# Shaping an antibody against molybdopterin converting factor subunit 1

The starting design is an antibody Fv set against molybdopterin converting factor subunit 1 from Marinomonas. All structures and binding effects here are computed, and none has been tested experimentally.

Target: MHKLDVVFFASLRESLGKEKVTIELDKVTSIEEIKQAVASLLDNPDPLFEEGIQASIDYNFARDSSKVDPESVKEVAFFPPVTGG

Starting design: VH: EVQLQQSGAELVKPGASVKLSCTSSGFTGEDSKFQWVKQRPEEGLEWIGRIDHNDGNTKYDPKFQGKATITVDTSSNTAYLQLNSLTSEDTALYYCTRLTVINLRPYSYWGQGTLVTVSA VL: DIQMTQSPASLSASVGETVTITCRASGNVGFLLSWFQQKQGKSPQLLVYSASKLADGVPSRFSGSGSGTQYSLKINSLQPEDFGTYYCQHSFGTPYTFGGGTKLEIK

Folding the sequences together gives this model.
Amino acid sequence: MHKLDVVFFASLRESLGKEKVTIELDKVTSIEEIKQAVASLLDNPDPLFEEGIQASIDYNFARDSSKVDPESVKEVAFFPPVTGG
Amino acid sequence: EVQLQQSGAELVKPGASVKLSCTSSGFTGEDSKFQWVKQRPEEGLEWIGRIDHNDGNTKYDPKFQGKATITVDTSSNTAYLQLNSLTSEDTALYYCTRLTVINLRPYSYWGQGTLVTVSA
Amino acid sequence: DIQMTQSPASLSASVGETVTITCRASGNVGFLLSWFQQKQGKSPQLLVYSASKLADGVPSRFSGSGSGTQYSLKINSLQPEDFGTYYCQHSFGTPYTFGGGTKLEIK
């Protein structure tokens, strides 16, 4: 098992009321699967599924289909679009 | 092994208050919340509220605002449910429950339930 | 707040039959819908999460489906241990309300 931090930035952090959720993984997965799993740990997951929410894997932009290998990845982040929705 | 151990049954008079406890052991999840669920005799499940173990933040179903108060003692991994101004409608079995996510799969843990009986 | 309407409230069936239980949400809960089984005198146990995914150790004769506001739990080839009460619950924001339950009884 490897720990993966799922971090929320900017207005997304404020809307969710949470800056970080830590999950444990031992298999390759996707950003989409991580988003769905983390949603079950949030009081109000709606902001995470709004249009324009972006993702990164260890500070590199990623898509929902991008693969996450828990052996090499320490952080996945979600954040709103920089200049607006 | 994860266990949720709840305090014993309570027999209380109308108008009184009661405080139930739920002690968690063997829990390895990073993020989880203690939740409380009510089940009246021969009736369904009602979500009461939850408390975030890390910061003490609570959320309640509006139906339980003012009736229920949830607290946590992080040093003992124990959550509490206080019920105020008891009436016969509060006679029920009260469960504590926790959720963890491992390898993207949820695991739902439930205590054995605490029976509260409100009787004159 | 989202209310869950579960139907039927009770259902009689024989071992070997296939049954379907439904849950309708008053608002979109996405795929964040779970099903629980409660046997008499026992705590609830998670069967299905994310609308259609089986919890660990749950037999494949159980299946969940649905999206948005409409969800179903199907039990193929009922076994004696399947009789009890079934509840749906959404997790699309607090309060995490339950459906009213479906009591599945032996015919």
């Amino acid at each position: 098992m490897h720990k993966l931090d799922v971090v929320f930035f900017a207005s997304l952090r404020e809307s969710l009321g949470k800056e970080k959720v830590t999950i444990e993984l031992d298999k390759v997965t996707s950003i989409e699967e991580i988003k769905q799993a983390v949603a079950s740990l949030l009081d109000n997951p709606d902001p995470l599924f709004e249009e324009g929410i972006q993702a990164s894997i260890d500070y590199n932009f990623a898509r929902d289909s991008s693969k996450v290998d828990p052996e090499s990845v320490k952080e996945v982040a979600f954040f709103p679009p920089v200049t607006g929705g | 092994e994860v266990q949720l151990q709840q305090s014993g049954a309570e027999l209380v008079k109308p108008g009184a208050s009661v405080k139930l406890s739920c002690t968690s052991s063997g829990f390895t999840g990073e993020d989880s919340k203690f939740q409380w669920v009510k089940q009246r005799p021969e009736e369904g499940l009602e979500w009461i509220g939850r408390i975030d173990h890390n910061d003490g933040n609570t959320k309640y179903d509006p139906k339980f605002q003012g009736k229920a108060t949830i607290t946590v003692d992080t040093s003992s991994n124990t959550a509490y449910l206080q019920l105020n101004s008891l009436t016969s409608e509060d006679t029920a079995l009260y469960y504590c429950t926790r959720l963890t996510v491992i390898n993207l799969r949820p695991y739902s843990y439930w205590g054995q339930g605490t029976l509260v009986t409100v009787s004159a | 707040d989202i209310q869950m309407t579960q139907s039927p409230a009770s259902l009689s069936a024989s071992v070997g039959e296939t049954v379907t239980i439904t849950c309708r949400a008053s608002g979109n809960v996405g795929f964040l819908l779970s099903w629980f089984q409660q046997k008499q005198g026992k705590s609830p146990q998670l069967l299905v999460y994310s609308a259609s995914k089986l919890a660990d150790g749950v037999p494949s004769r159980f299946s969940g489906s649905g999206s948005g506001t409409q969800y179903s739990l199907k039990i193929n080839s009922l076994q004696p241990e399947d009789f009890g009460t079934y509840y749906c619950q959404h997790s699309f924001g607090t309060p995490y309300t339950f459906g009213g339950g479906t009591k599945l009884e032996i015919k």

Binder residues are marked HC (heavy chain) or LC (light chain) and numbered sequentially along each chain. Unmarked residues belong to the target.

In CDR-H3, HC N103 pairs with the strand at E24, while HC V101 and L104 lie against the helix spanning E33 to L41. The light chain covers P45 and D46, and salt bridges reach K3, K18, E33 and D43. Each variant is built on the incumbent, the best design so far.

## Variant 1: HC K33F and HC N103L

HC K33 in CDR-H1 hydrogen-bonds to the L41 backbone, near the like-charged K18. HC N103 touches M1 and L25 and hydrogen-bonds to E24 and D26. What if both become hydrophobic?

Result: The variant is less likely to bind, by the model. No reliable pose emerges, so blaming lost hydrogen bonds is conjecture.

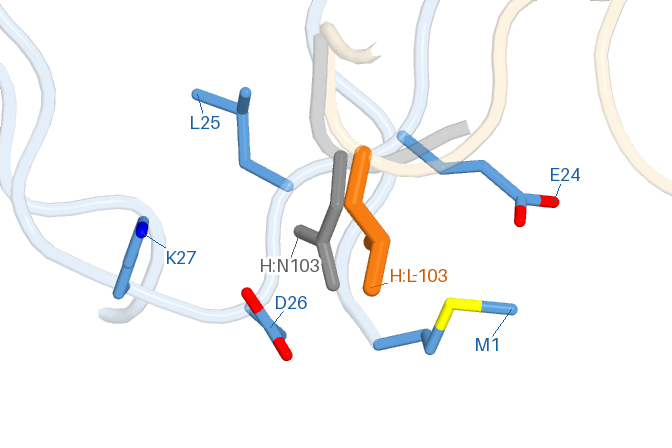
HC N103L near M1, E24, L25 and D26, with the old side chain gray, the new one orange and target residues blue. Dashes in these pictures mark polar contacts in a single prediction; the discussion ignores those that don't recur across predictions.

## Variant 2: HC N103Y and LC Y96M

Suppose tyrosine replaces the asparagine bonded to D26, while methionine replaces LC Y96, which bonds from CDR-L3 to the L42 backbone. What follows?

Result: Predicted binding is about as likely as before, and the starting design stays. HC Y103 keeps the E24 backbone bond and lies against M1 and E24 through D26, while LC M96 grazes S40. Added packing may offset lost hydrogen bonds.

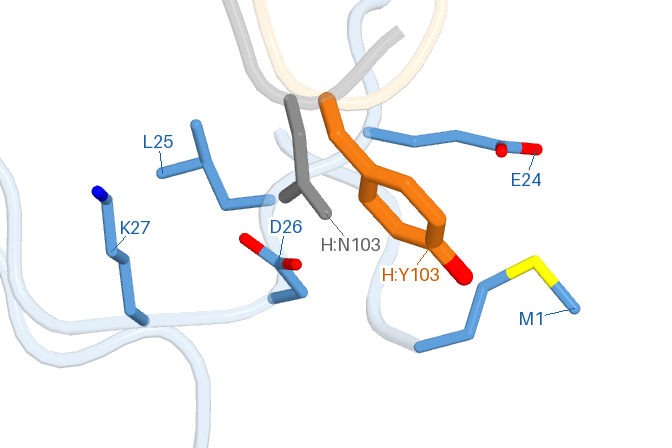
HC N103Y beside M1, E24, L25 and D26.

## Variant 3: LC F31N

LC F31 in CDR-L1 has no lasting target contact. How does a small polar residue compare?

Result: The model finds binding about equally likely, so the mutation is left behind. Asparagine makes no stable contact either, which probably explains the tie.

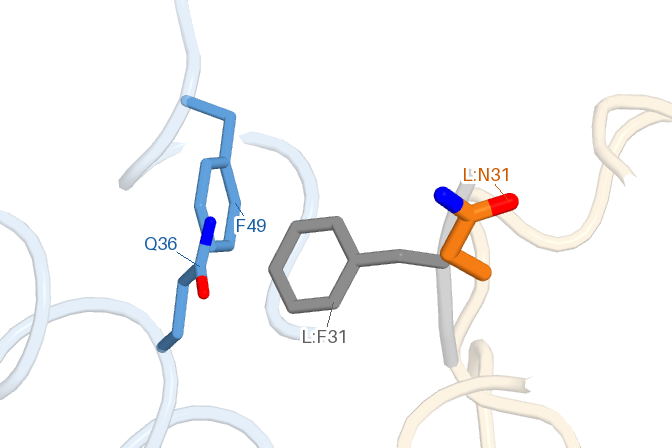
LC F31N with Q36 and F49.

## Variant 4: LC G30K

Neighboring LC G30 also lacks a steady partner. What does a long, positive side chain do here?

Result: This variant is more likely to bind, by the model, and becomes the incumbent. LC K30 and F92 now both meet F49, and HC K59 meets D43. Covering the F49 ring may outweigh the loss of two heavy-chain salt bridges, to K3 and K18.

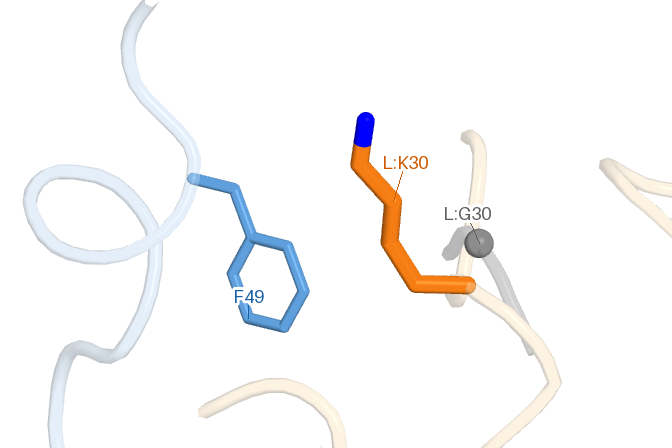
LC G30K beside F49.

## Variant 5: HC L104F and LC Y96I

HC L104 nestles among L25, T29, E33 and A37, and LC Y96 bonds to the L42 backbone. What if the first gains a ring and the second loses one?

Result: Modeled binding becomes less likely. HC F104 reaches I23 and I34 but leaves E33, and LC I96 loses touch with the target. Either ring bulk or the missing hydrogen bond could be responsible.

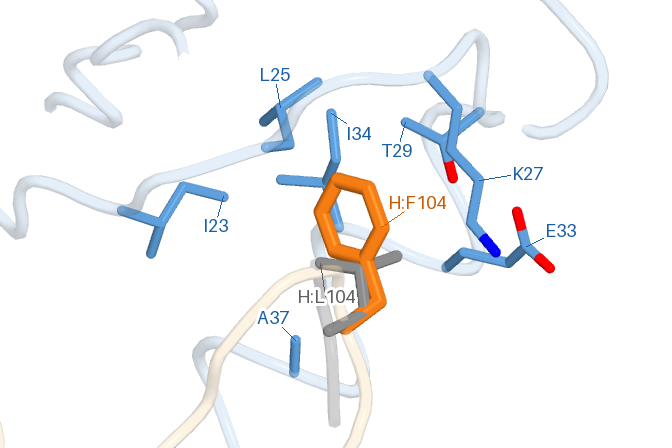
HC L104F among I23, L25, T29, I34 and A37.

## Variant 6: HC L104Y and LC F92Y

HC L104 sits between strand and helix, while LC F92 in CDR-L3 covers P45, D46 and F49. How does tyrosine fare at both?

Result: By the model, the pair is less likely to bind. LC Y92 keeps its contacts and adds a hydrogen bond to D46. HC Y104 gains I34 but loses T29 and A37, making it the likelier cause.

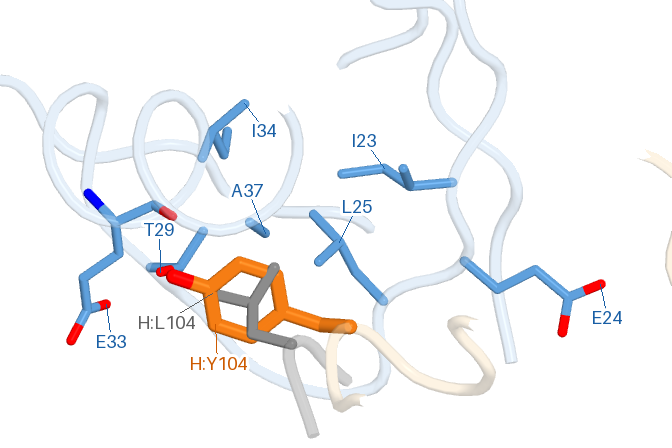
HC L104Y among L25, T29, E33, I34 and A37.

## Variant 7: HC D31E and LC F92L

HC D31 in CDR-H1 now only brushes V21 and T22, and LC F92 rests on P45, D46 and F49. What comes of lengthening the acid and swapping the ring for leucine?

Result: Binding is more likely, by the model, and both mutations join the incumbent. HC E31 reaches L41, and LC L92 lies against D46 with a backbone hydrogen bond. LC K30 gains a salt bridge to D46, and HC L99 meets S40. The smaller leucine may let the loops settle, though neither mutation is tested alone.

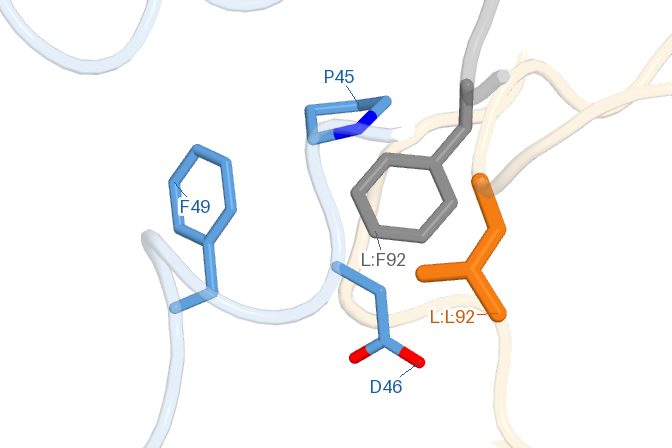
LC F92L beside P45, D46 and F49.

## Variant 8: HC L104Y and LC L32M

HC L104 now touches L25, T29, I34 and A37, while LC L32 in CDR-L1 lies on P45 and F49. What happens when both leucines are replaced?

Result: The model makes this variant far less likely to bind. HC Y104 trades I34 and A37 for E33, whereas LC M32 keeps its partners and adds A39. The lost hydrophobic packing suggests that tyrosine fits poorly.

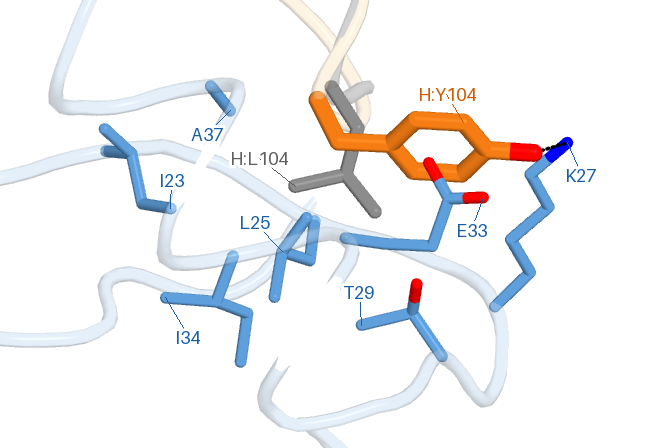
HC L104Y with L25, T29, E33, I34 and A37.

## Variant 9: HC V101L and LC K30N

HC V101 presses on L41, and LC K30 pairs with D46. How do a larger hydrophobe and a neutral amide compare?

Result: The predicted chance of binding falls. HC L101 adds A37, but HC L99 leaves S40. LC N30 touches F49 and cannot form the salt bridge, a plausible part of the cost.

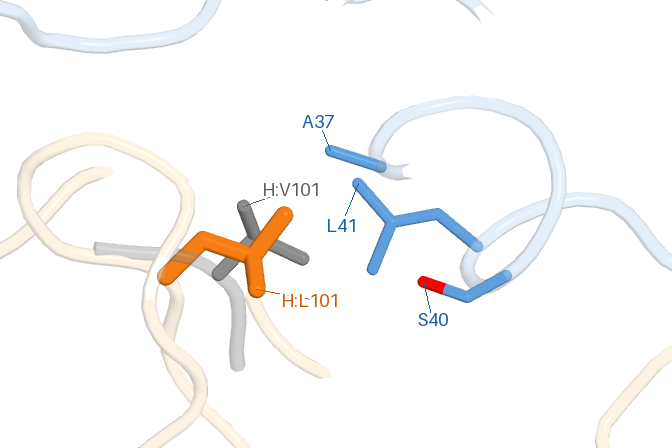
HC V101L beside A37, S40 and L41.

## Variant 10: HC L104K and LC K53N

HC L104 contacts L25, T29, I34 and A37, and LC K53 in CDR-L2 forms a salt bridge with E33. What if the first gains a charge and the second loses one?

Result: Binding is far less likely, by the model, and no dependable pose is found. Burying lysine among hydrophobic residues while giving up a salt bridge is probably expensive.

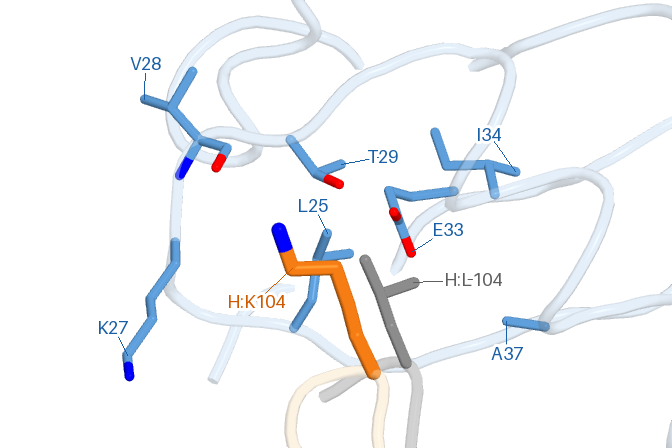
HC L104K laid onto the earlier design's pose, among L25, T29, I34 and A37.

## Variant 11: HC L104Y and LC L92W

HC L104 fills the same hollow by L25 and A37, and LC L92 holds D46 through packing and a backbone bond. What do two large aromatics do?

Result: They leave the design far less likely to bind, by the model. LC W92 spreads over P45, D46 and F49, but HC Y104 retains only T29. Suspicion again falls on the tyrosine, although tryptophan may contribute.

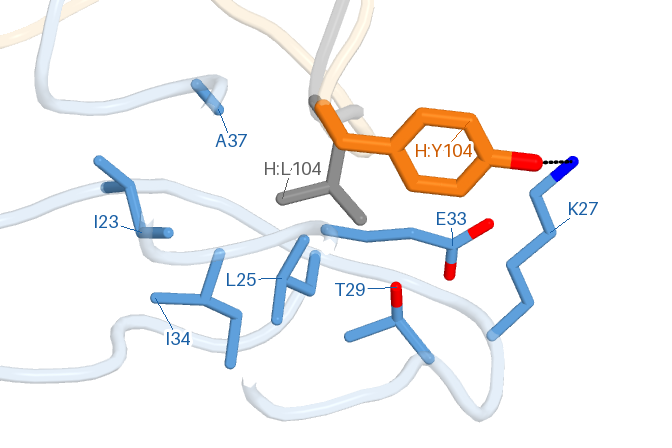
HC L104Y near L25, T29, I34 and A37.

## Variant 12: HC L99Y

HC L99 in CDR-H3 leans on S40. How does tyrosine serve in its place?

Result: Modeled binding is less likely. The S40 contact disappears with no new partner for the ring, suggesting that leucine's shape suits this spot better.

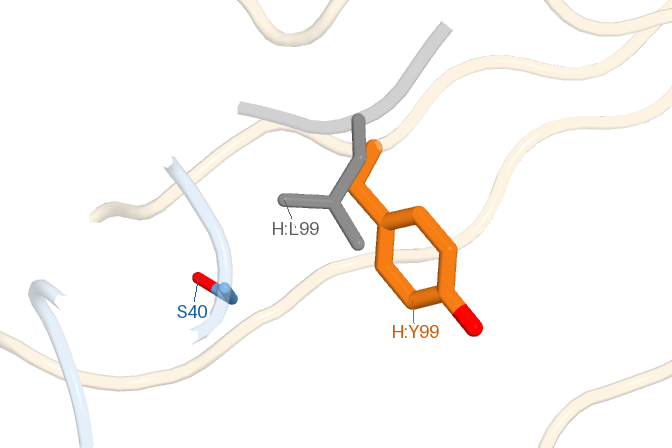
HC L99Y near S40.

## Variant 13: HC E31Q and HC K59Y

HC E31 touches L41, while HC K59 in CDR-H2 skims D43. What follows when both lose their charges?

Result: The variant is far less likely to bind, by the model. HC Q31 only grazes L41, as HC Y59 does D43 and N44. LC K53 loses its bridge to E33 and LC Y96 its bond to L42, hinting at a wider shift that the local contacts do not explain.

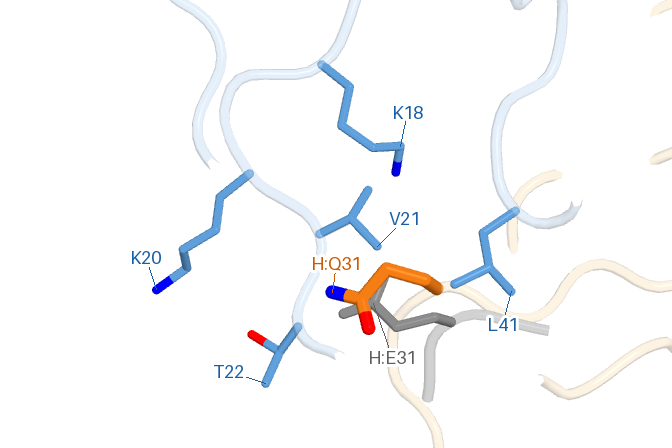
HC E31Q with K18, V21, T22 and L41.

## Variant 14: LC L32M and LC K53Y

LC L32 covers P45 and F49, and LC K53 pairs with E33. How do methionine and tyrosine compare?

Result: The model rates binding less likely. LC M32 again adds A39, but LC Y53 finds no steady partner, so the lost salt bridge seems the simpler explanation.

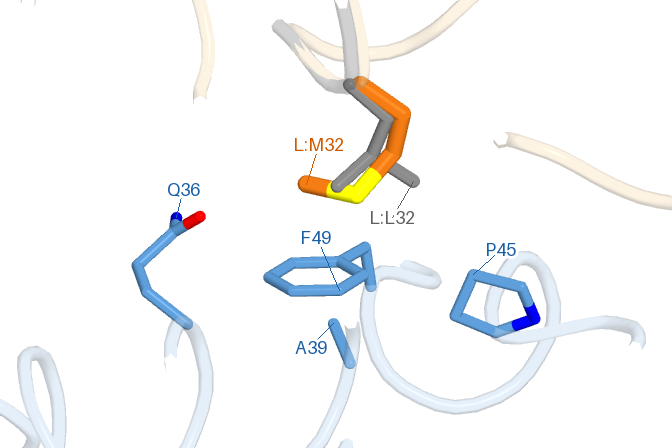
LC L32M beside A39, P45 and F49.

## Variant 15: LC S50Q and LC S91Y

LC S50 in CDR-L2 hydrogen-bonds to Q36, and LC S91 in CDR-L3 scarcely reaches P45. What if both serines grow?

Result: The design is more likely to bind, by the model, and takes over as incumbent. LC Q50 both bonds to Q36 and lies against it, while LC Y91 meets A39. Either or both may help by filling spare room along the helix.

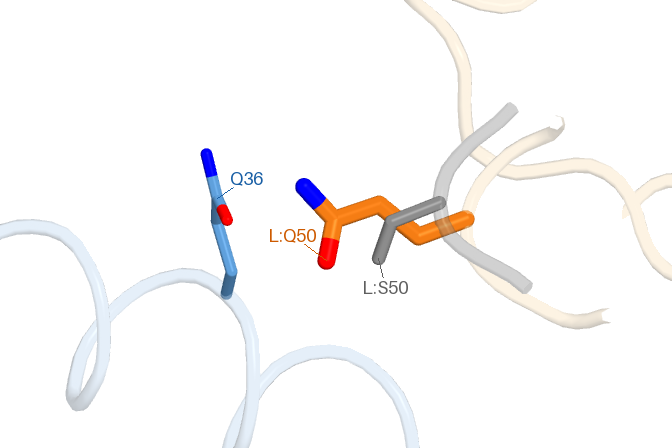
LC S50Q beside Q36.

## Variant 16: HC H53V and LC L92V

HC H53 in CDR-H2 has no stable contact, and LC L92 rests on D46. What does valine do at each?

Result: Predicted binding becomes less likely. HC V53 stays unengaged, while LC V92 keeps D46 and forms a backbone bond with it. These contacts do not explain the decline.

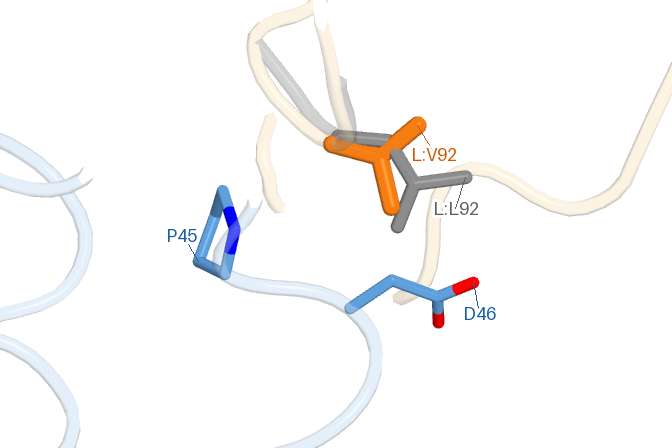
LC L92V beside P45 and D46.

## Variant 17: HC V101F

HC V101 sits against L41. How does a phenyl ring fare there?

Result: By the model, binding is far less likely. HC F101 touches S40 and L41, but HC L99 loses S40, HC N103 its backbone bond to E24, and HC K33 its salt bridge to D43. The ring probably wedges the heavy-chain loops out of place.

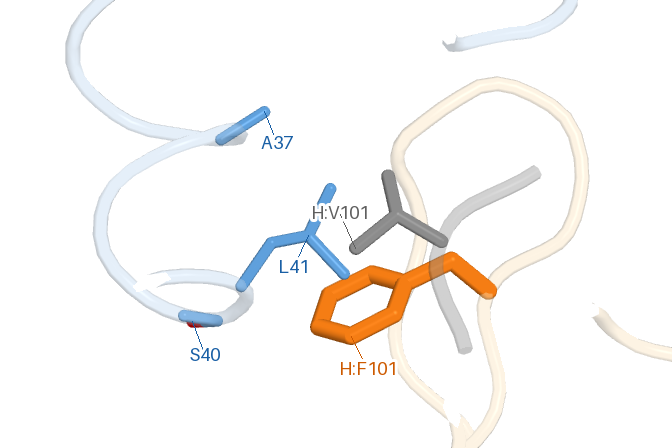
HC V101F against A37, S40 and L41.

## Variant 18: LC L32V

LC L32 spans P45 and F49. What happens with one carbon fewer?

Result: The variant is far less likely to bind, by the model. LC V32 keeps F49 but loses P45, and LC Y96 stops packing against D43. Valine appears too short to cover the patch.

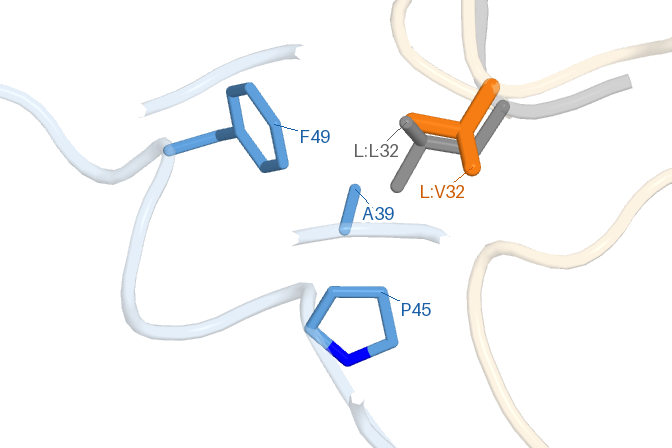
LC L32V with A39, P45 and F49.

## The best design and what the target wants

Variant 15 is the best overall and, by the model, far more likely to bind than the start. It carries HC D31E with LC G30K, S50Q, S91Y and F92L, and its interface is confidently predicted.

Final design: VH: EVQLQQSGAELVKPGASVKLSCTSSGFTGEESKFQWVKQRPEEGLEWIGRIDHNDGNTKYDPKFQGKATITVDTSSNTAYLQLNSLTSEDTALYYCTRLTVINLRPYSYWGQGTLVTVSA VL: DIQMTQSPASLSASVGETVTITCRASGNVKFLLSWFQQKQGKSPQLLVYQASKLADGVPSRFSGSGSGTQYSLKINSLQPEDFGTYYCQHYLGTPYTFGGGTKLEIK

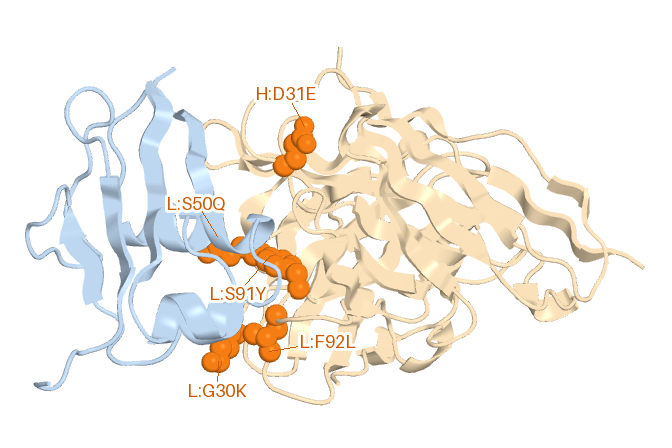
The final complex, with the target pale blue, the binder pale orange and side chains that differ from the start as orange spheres.

The predictions favor closely sized aliphatic residues at the center: HC L99 on S40, HC V101 on L41, HC L104 among T29, I34 and A37, and LC L32 across P45 and F49. Single mutations argue against aromatics at HC 99 and 101 and against shortening LC 32. Aromatics or lysine at HC 104 also look unfavorable, although they always come with a second mutation.

Around this center, the predictions favor positive side chains facing the target's acids: LC K30 at D46, and HC K33 and R50 at D43. They also support keeping LC K53, though its bridge to E33 is not among the final contacts. HC N103 supplies hydrogen bonds to E24 and D26, and LC Y96 to the D43 backbone. Paired mutations support glutamate at HC 31 with leucine at LC 92, and glutamine at LC 50 with tyrosine at LC 91. In these models, extra bulk is best placed where small residues leave room, and best avoided where an aliphatic side chain already fits.